Side-chain recognition between a nanobody and a Bacteroidota PIN domain

The starting design was a 116-residue nanobody (VHH), modelled against a mostly helical surface of a PIN domain-containing protein from Bacteroidota. Every structure and outcome described here was computed, and none was measured.

Target sequence: MAFKVFCDANFLLDLTLKRAAFSDVSIVMQAAINRDIEACTTPAILHIASYFLAKAHNSATAKAIIRALLNDVTIIDCSHATAVVAVNSAITDVEDALQYYSALAHNVDYFISGDAGLKKVALPQLPVLTAKALLPLLP

Starting nanobody: QVQLQESGGGLVQPGGSLRLSCAASGDISRLAFMGWYRQSPGKQRELVATITIDGITDHVYSVKGRFTISRENAKNAWYLQMNSLKPEDTGVYYCHAYQLFGPDSWGQGTQVTVSS

Co-folded model of the target and the binder:
Amino acid sequence: MAFKVFCDANFLLDLTLKRAAFSDVSIVMQAAINRDIEACTTPAILHIASYFLAKAHNSATAKAIIRALLNDVTIIDCSHATAVVAVNSAITDVEDALQYYSALAHNVDYFISGDAGLKKVALPQLPVLTAKALLPLLP
Amino acid sequence: QVQLQESGGGLVQPGGSLRLSCAASGDISRLAFMGWYRQSPGKQRELVATITIDGITDHVYSVKGRFTISRENAKNAWYLQMNSLKPEDTGVYYCHAYQLFGPDSWGQGTQVTVSS
Repeated sequence: MAFKVFCDANFLLDLTLKRAAFSDVSIVMQAAINRDIEACTTPAILHIASYFLAKAHNSATAKAIIRALLNDVTIIDCSHATAVVAVNSAITDVEDALQYYSALAHNVDYFISGDAGLKKVALPQLPVLTAKALLPLLP
Repeated sequence: QVQLQESGGGLVQPGGSLRLSCAASGDISRLAFMGWYRQSPGKQRELVATITIDGITDHVYSVKGRFTISRENAKNAWYLQMNSLKPEDTGVYYCHAYQLFGPDSWGQGTQVTVSS
């Protein structure tokens, strides 16, 4: 059974803007393209990515990049109940809490982030890994 | 990785027209957008026009109304129609393709010279 990963804003921006971690995130995305893993994110993360893509390019180009991304990255939602659990959690940053608990509610196996603070408070059933740390775990 | 080859450059008088072509080889199924850049003598490479895979175009202000980018999906090609050419349009024109899962692709360049 293919495991499921959550892609945060930095993951998507490293991929789409060819930033320093591009080589690592592109390997992860190749696995998703091959259907060896499932990749997901939230509308809030897409909103963040679309802002920076439009600033780097223009709105039409940003939309085209996001359309291409959604061929291989699915969207998960955040219910009211999930949001309540998230804001009552140990995760101080509300945005991080919402994304983490949304991923948890959708049975995500790994949360991809470089945020050391989030890693420190992560639950055992949803570990936080960098894209680089995830590479040896890919099928 | 797609490979790009420009053609159609040359010498033209002010007010004249040229049509640049960019032929792509290799897999272009994942391209989000493609376009044209130019590099004038002594200047940095600058964007001229873009077109998305869906055909949405954008042109920089200095070429609006004079240049038109287009694409021909069946031939894996895109074009730059350049009308009402001015001496300041002189430069090397590069076709460009954005790749989501790899480095961007660039052609080798084609010279456009506008002079009397």

Residues are numbered sequentially along each chain, not by an antibody scheme. All three of the nanobody's binding loops touched the target. In CDR1, Arg30 formed a salt bridge with target Asp72, Ala32 lay against target Ile65, and Phe33 covered target Thr61 and Ile65. In CDR2, Thr52 and Ile56 rested on target Ala64 and Ala60 respectively, Asp54 paired with target Arg67, and Asp58 hydrogen-bonded to target Asn58.

In CDR3, Tyr98 hydrogen-bonded to the backbone of target Thr16 and lay against that residue, Lys18 and Ile65. Leu100 sat among target Leu15, Ala68 and Leu69, and Phe101 met target Met29 and Ile33. The backbone of nanobody Gln99, Leu100 and Gly102 hydrogen-bonded to Lys18, in a loop of the target. Each variant was made from the best design so far and compared with it.

1. D54Y, in CDR2, left predicted binding about the same. The aspartate's salt bridge with target Arg67 gave way to a tyrosine lying against that arginine. Nanobody Thr50 and Thr52 picked up contacts with target Thr61 and Ala60, while nanobody Arg30 lost its salt bridge with target Asp72. The new packing may have offset the lost charge pairs, and the starting design was retained.

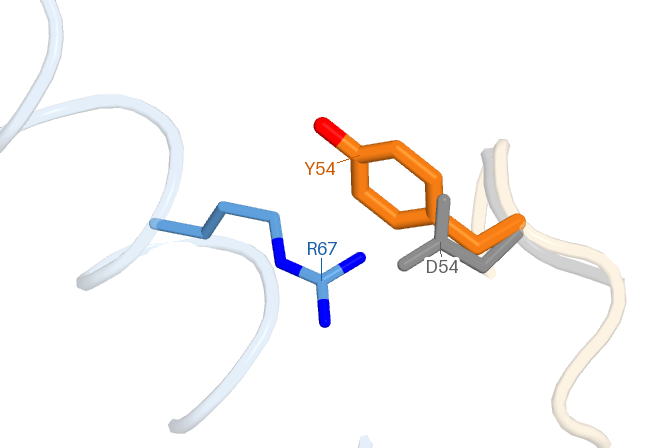
D54Y beside target Arg67, with the old side chain in gray, the new one in orange and the target residue in blue. Throughout, dashed lines are the polar contacts of just the one model drawn; a bond that most other predictions lack is treated as absent in the text.

2. Y98F, in CDR3, made the nanobody less likely to bind, by the model. The mutation removed only the hydroxyl from a tyrosine that had hydrogen-bonded to the backbone of target Thr16. No reliable placement emerged for the variant, so the phenylalanine's contacts were uncertain. Loss of the hydrogen bond was a plausible but unconfirmed cause, and Tyr98 stayed.

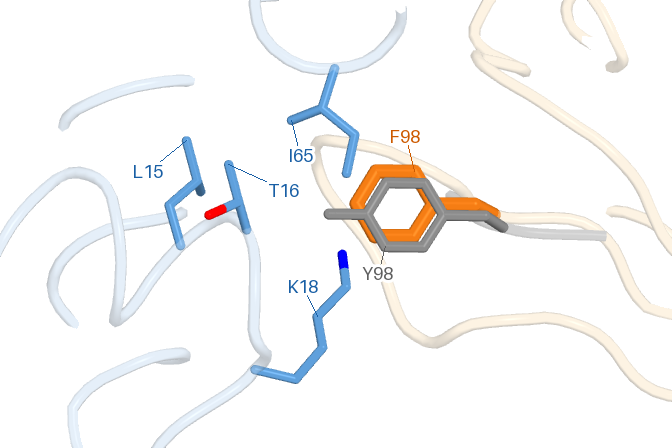
Y98F with target Leu15, Thr16, Lys18 and Ile65.

3. D54I had no appreciable effect on predicted binding. The branched, nonpolar isoleucine rested against target Arg67 where aspartate had formed a salt bridge, and nanobody Arg30 gained a contact with target Ile33. Arginine offers a hydrocarbon stem as well as a charge, which may have let packing stand in for the ion pair here. The mutation was not kept.

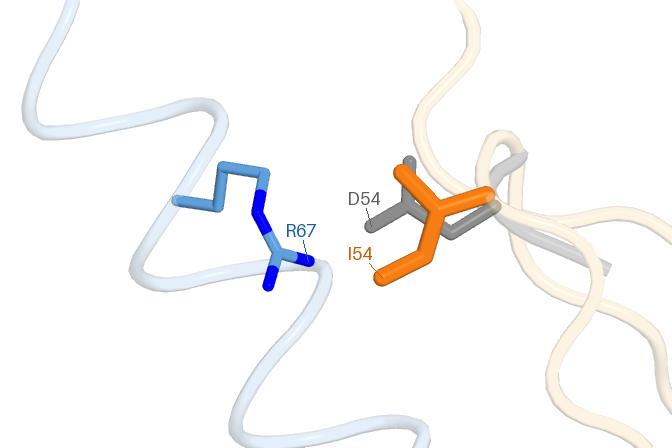
D54I next to target Arg67.

4. With Q99G, in CDR3, the nanobody was about as likely to bind as before, by the model. Glutamine had hydrogen-bonded to target Lys18 through its backbone, and glycine did the same without a side chain. Nanobody Arg30 and Thr52 added contacts with target Ile33 and Ala60. The glutamine side chain apparently contributed little, and the starting design remained the best design so far.

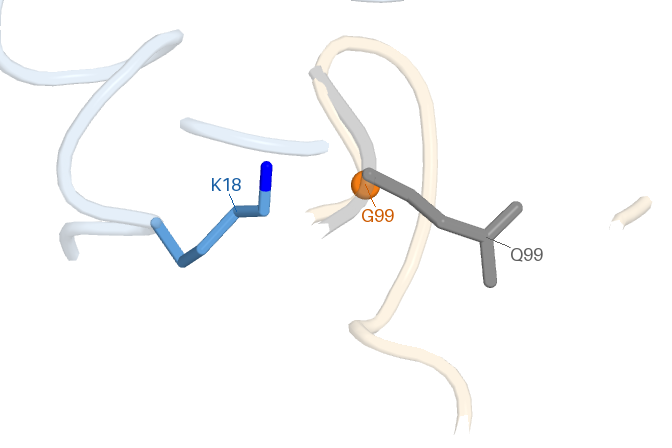
Q99G beside target Lys18.

5. D58S, in CDR2, was predicted to leave binding essentially unchanged. The nanobody's aspartate had hydrogen-bonded to target Asn58, which the shorter serine hardly reached. Such a bond may be worth little when water can satisfy both partners instead. The serine was not carried forward.

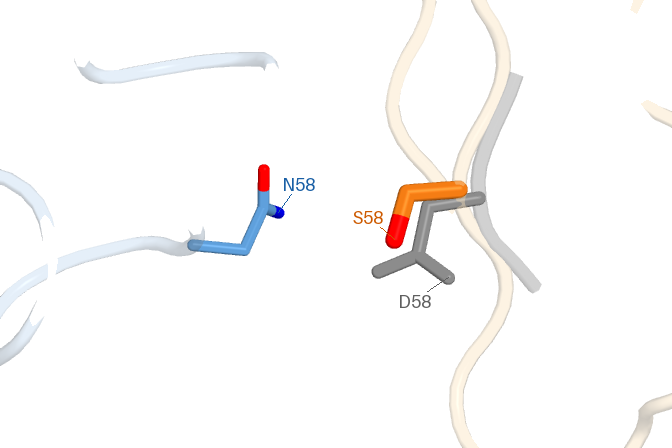
D58S near target Asn58.

6. F101Y, in CDR3, was predicted to strengthen binding. Phenylalanine had rested on target Met29 and Ile33. Tyrosine kept that footing, extended it to target Leu15 and Asp72, and hydrogen-bonded to Asp72. Nanobody Thr50 and Thr52 also came against target Thr61 and Ala60. A ring with a polar tip seemed to suit a spot where nonpolar residues bordered an acidic one, although the hydrogen bond's own share could not be separated out. This variant became the best design so far.

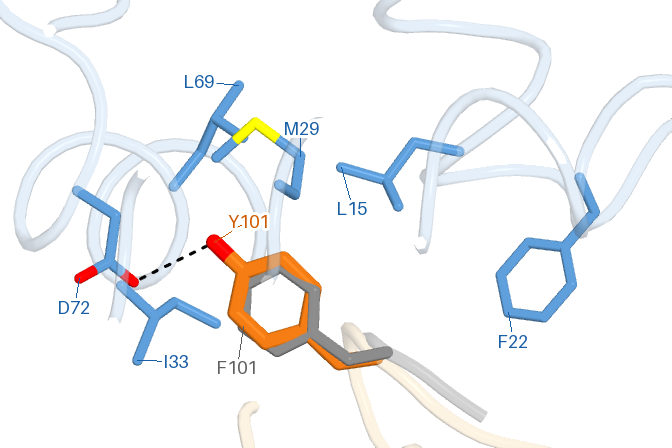
F101Y among target Leu15, Phe22, Met29, Ile33, Leu69 and Asp72.

7. G102V, at the next position in CDR3, made the nanobody more likely to bind, by the model. Valine kept glycine's backbone hydrogen bond to target Lys18, and the gains appeared among its neighbors. Nanobody Leu100 reached target Thr16, Pro103 settled on target Phe22, and Asp104 formed a salt bridge with target Lys18, though Ala32 lost touch with target Ile65. Valine permits far fewer backbone conformations than glycine, so it may have held the loop in a better-fitting shape. The best design so far now carried F101Y/G102V.

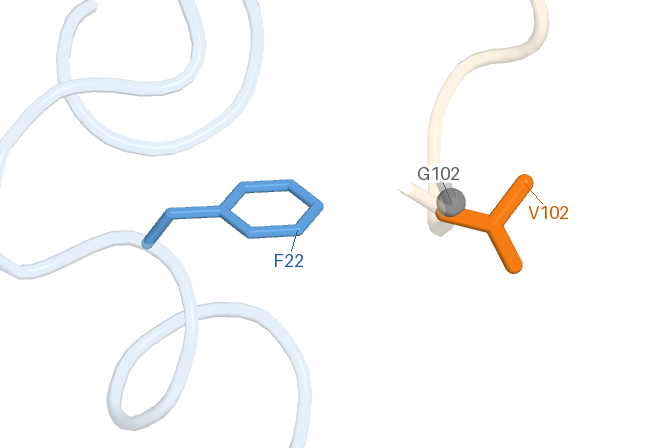
G102V near target Phe22.

8. Y98F, made this time in the F101Y/G102V design, was predicted to weaken binding. Tyrosine had lain against target Lys18 and Ile65 and hydrogen-bonded to the backbone of target Thr16. Phenylalanine touched all of these residues but could not make the bond. Nanobody Ala32, Thr50 and Leu100 also lost contacts with target Ala64, Thr61 and Thr16 respectively. Because the ring still fitted, the hydroxyl appeared to supply something that packing alone could not, and tyrosine was retained.

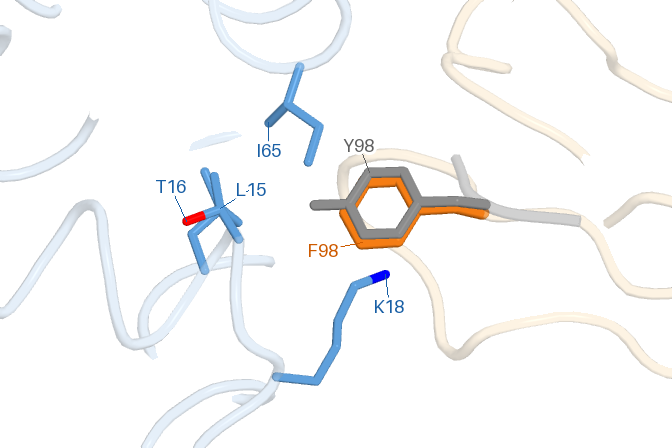
Y98F in the F101Y/G102V design, with target Leu15, Thr16, Lys18 and Ile65.

9. L100F, in CDR3, left the nanobody far less likely to bind, by the model. Leucine had nestled among target Leu15, Thr16, Ala68 and Leu69. Phenylalanine kept only Ala68 of these and touched target Ile65 instead. Nanobody Ala32 came away from target Ala64, and nanobody Asp58 lost its hydrogen bond to target Asn58. Both side chains are hydrophobic, so the likely trouble was shape, with a broad, flat ring unable to sit where the branched leucine had. The variant was dropped.

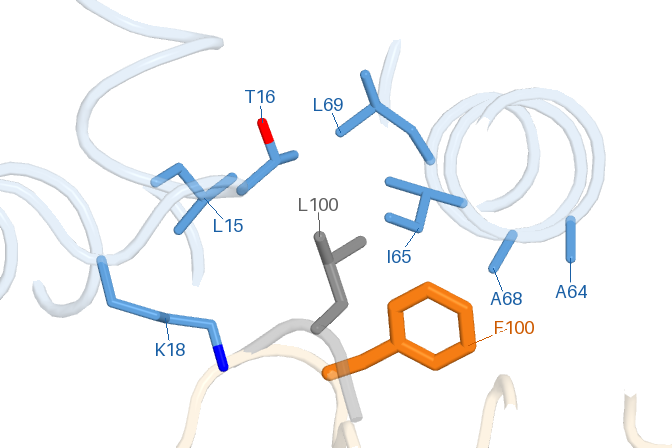
L100F among target Leu15, Thr16, Lys18, Ala64, Ile65, Ala68 and Leu69.

10. L100Q was predicted to weaken binding greatly. Of leucine's packing partners, glutamine kept only target Ala68, and nanobody Ala32 again parted from target Ala64. Glutamine is close to leucine in size, but its amide needs hydrogen-bond partners that this largely nonpolar hollow was unlikely to provide. Taken with the phenylalanine result, this suggested that the site selected for both shape and hydrophobicity. Leu100 stayed.

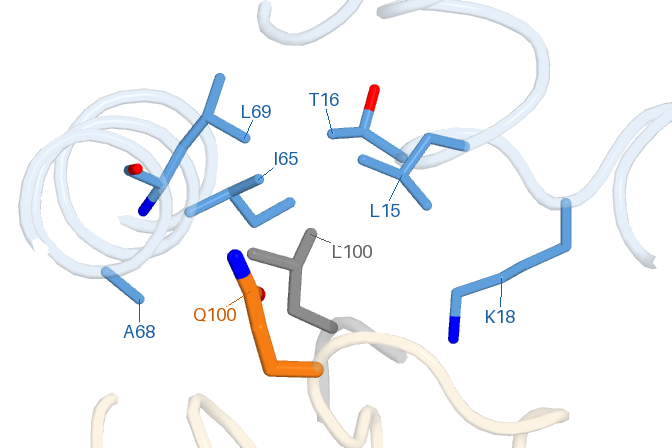
L100Q among target Leu15, Thr16, Lys18, Ile65, Ala68 and Leu69.

11. By the model, Y98H made binding much less likely. Histidine preserved the hydrogen bond to the backbone of target Thr16 and the contact with target Lys18, but the smaller ring no longer touched target Ile65. Nanobody Thr50 lost a hydrogen bond to target Asn58 and its packing against target Thr61. Nanobody Ala32 moved from target Ala64 to Ile65, and nanobody Arg30 gained target Ile33. The hydrogen bond alone was apparently insufficient without a ring that also reached Ile65, and the mutation was set aside.

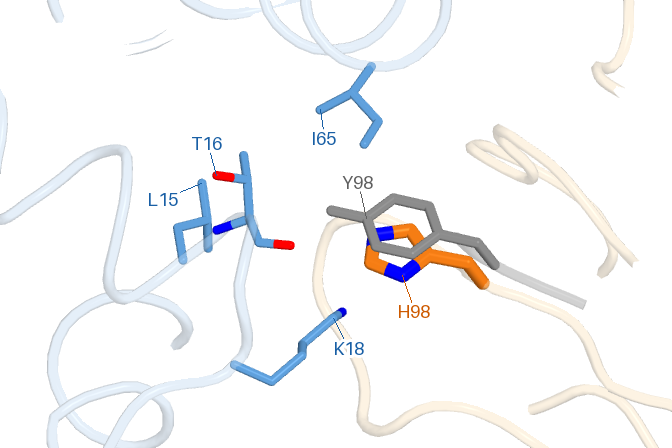
Y98H with target Leu15, Thr16, Lys18 and Ile65.

12. D54M was predicted to weaken binding. Methionine replaced the salt bridge to target Arg67 with packing, and in CDR3, Leu100 lost contact with target Leu15 and Thr16. Tyrosine and isoleucine had given up the same salt bridge without a predicted cost, although in the starting design. The local contacts therefore did not explain the decline, which may have reflected the shift at Leu100. Asp54 was kept.

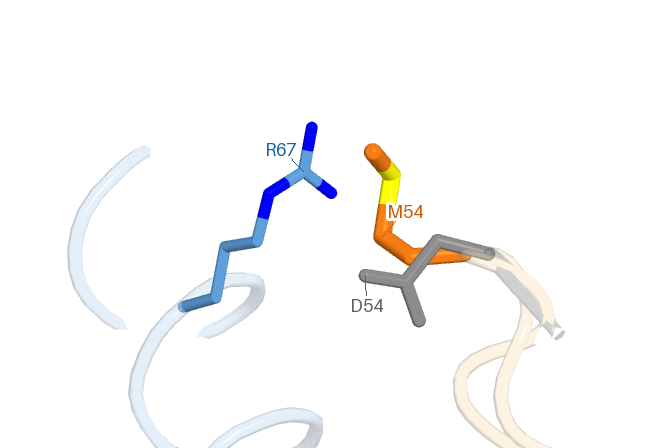
D54M next to target Arg67.

13. Y101F, which restored the original residue, made the nanobody less likely to bind, by the model. The ring still lay against target Leu15, Met29, Ile33 and Asp72, but the hydrogen bond to Asp72 was gone, as was the contact of nanobody Thr50 with target Thr61. The preference for tyrosine over phenylalanine thus held with Val102 present, pointing to some benefit from the hydroxyl. Tyr101 remained.

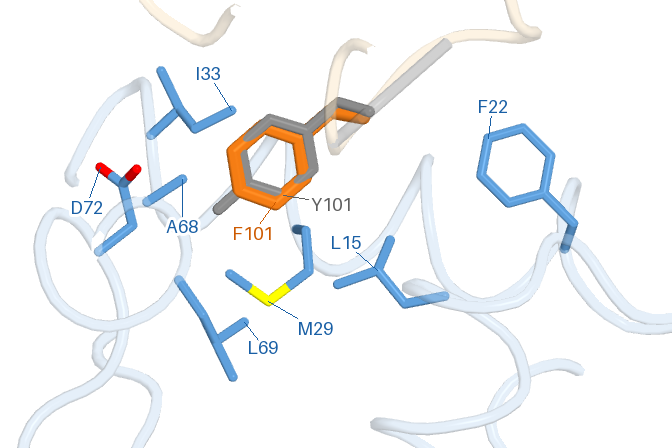
Y101F among target Leu15, Phe22, Met29, Ile33, Ala68, Leu69 and Asp72.

14. Y101E produced little change in predicted binding. Glutamate touched only target Ile33, giving up tyrosine's other packing and its hydrogen bond to target Asp72. Nanobody Thr50 lost target Thr61, and nanobody Asp104 lost its salt bridge with target Lys18. The contacts did not account for this tolerance, which cautioned against treating either the ring or the bond to Asp72 as essential. The F101Y/G102V design remained the best design so far.

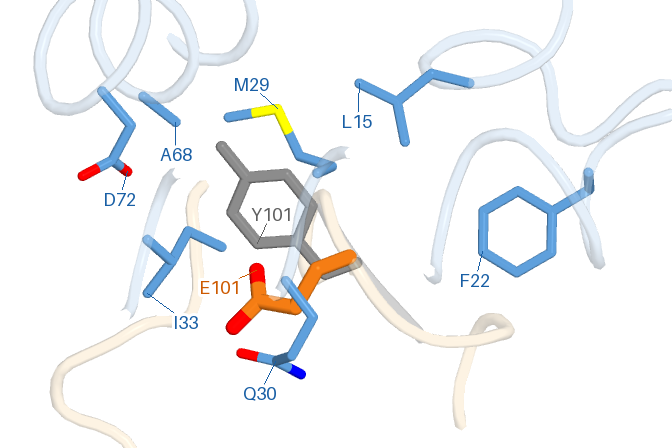
Y101E among target Leu15, Phe22, Met29, Gln30, Ile33, Ala68 and Asp72.

15. For Y98D, the model predicted a large weakening of binding. The short aspartate only grazed target Thr16 and Lys18, losing both tyrosine's hydrogen bond and its contact with target Ile65. Nanobody Arg30, Ala32 and Thr50 shifted as they had with histidine. A negative charge near the target's lysine evidently did not compensate for the missing ring and hydroxyl, and Tyr98 stayed in place.

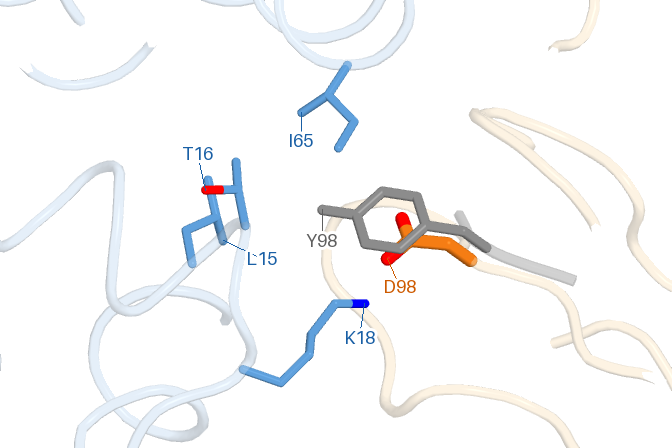
Y98D with target Leu15, Thr16, Lys18 and Ile65.

16. Q99E raised the likelihood of binding, by the model. The backbone hydrogen bond to target Lys18 persisted, and nanobody Ala32 regained target Ile65. The glutamate side chain made no direct contact with the target, so the cause was unclear. Longer-range attraction to Lys18 or an effect on loop shape was possible, and either would fit the earlier finding that glutamine could be removed harmlessly. The mutation joined F101Y/G102V in the best design so far.

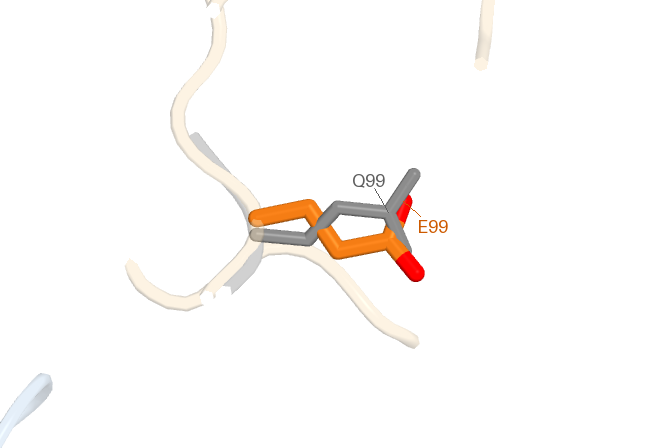
Q99E, with no target residue close enough to be drawn.

17. F33W, in CDR1, left the nanobody neither more nor less likely to bind, by the model. Tryptophan covered target His57, Thr61 and Ile65, just as phenylalanine did in this design. Nanobody Leu47 gained a contact with target His57, while Ala32 lost target Ile65. The surface seemed to have room for the larger ring but little more to offer it, and Phe33 was retained.

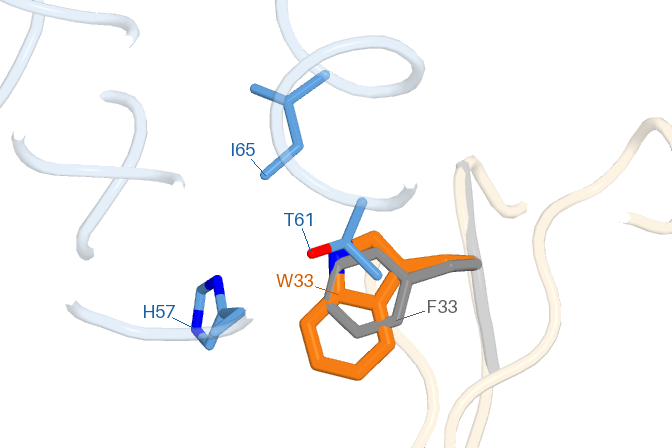
F33W against target His57, Thr61 and Ile65.

18. Y101M was predicted to weaken binding. Methionine kept target Met29 and Ile33 and reached target Ser26 and Gln30, but gave up target Leu15 and the hydrogen bond to target Asp72. Nanobody Ala32, Ile56 and Leu100 lost contacts with target Ile65, Ala60 and Thr16 respectively. Methionine and phenylalanine both fell short of tyrosine while glutamate did not, which suggested that a polar end mattered at this position, even without a direct bond. The mutation was not adopted.

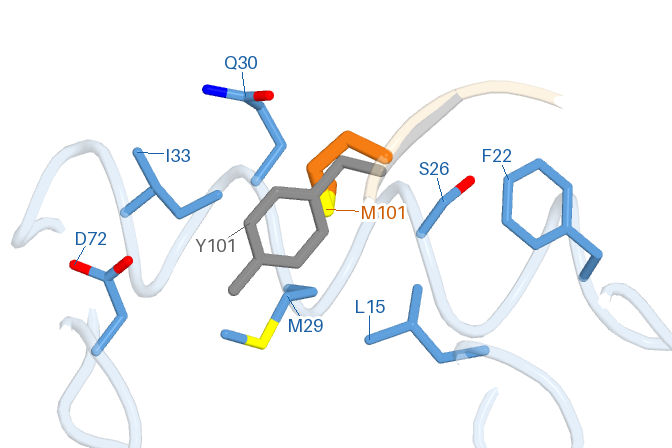
Y101M among target Leu15, Phe22, Ser26, Met29, Gln30, Ile33 and Asp72.

The best design overall carried Q99E/F101Y/G102V, all in CDR3. By the model, it was far more likely to bind than the starting design, and its interface was predicted with confidence.

Final nanobody: QVQLQESGGGLVQPGGSLRLSCAASGDISRLAFMGWYRQSPGKQRELVATITIDGITDHVYSVKGRFTISRENAKNAWYLQMNSLKPEDTGVYYCHAYELYVPDSWGQGTQVTVSS

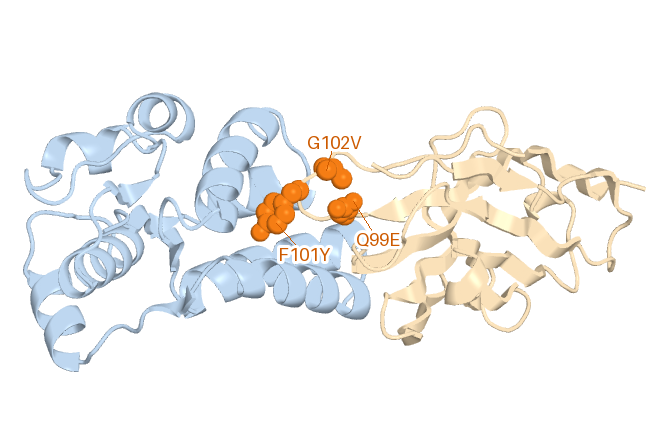
The whole final complex, with the target in pale blue, the nanobody in pale orange and the side chains that differ from the start as orange spheres.

Against this target, the predictions favored an interface anchored by nanobody positions 98 and 100. Position 98 called for tyrosine, which both reached target Ile65 and hydrogen-bonded to the backbone of target Thr16. Position 100 called for the branched, nonpolar leucine among target Leu15, Thr16, Ala68 and Leu69. Around these anchors, the predictions favored tyrosine at 101 beside target Asp72, with glutamate an unexplained equal, along with glutamate at 99 and valine at 102. The backbone of this loop held target Lys18, supported by a salt bridge from nanobody Asp104.

CDR1 and CDR2 were more permissive where tested. Either phenylalanine or tryptophan served at nanobody position 33, and in the starting design, position 58 accepted serine and position 54 accepted tyrosine or isoleucine, all without gain. The choices to avoid, by the predictions, were phenylalanine, histidine or aspartate at 98, a bulky ring or polar amide at 100, the nonpolar phenylalanine or methionine at 101, a return to glycine at 102, and methionine at 54.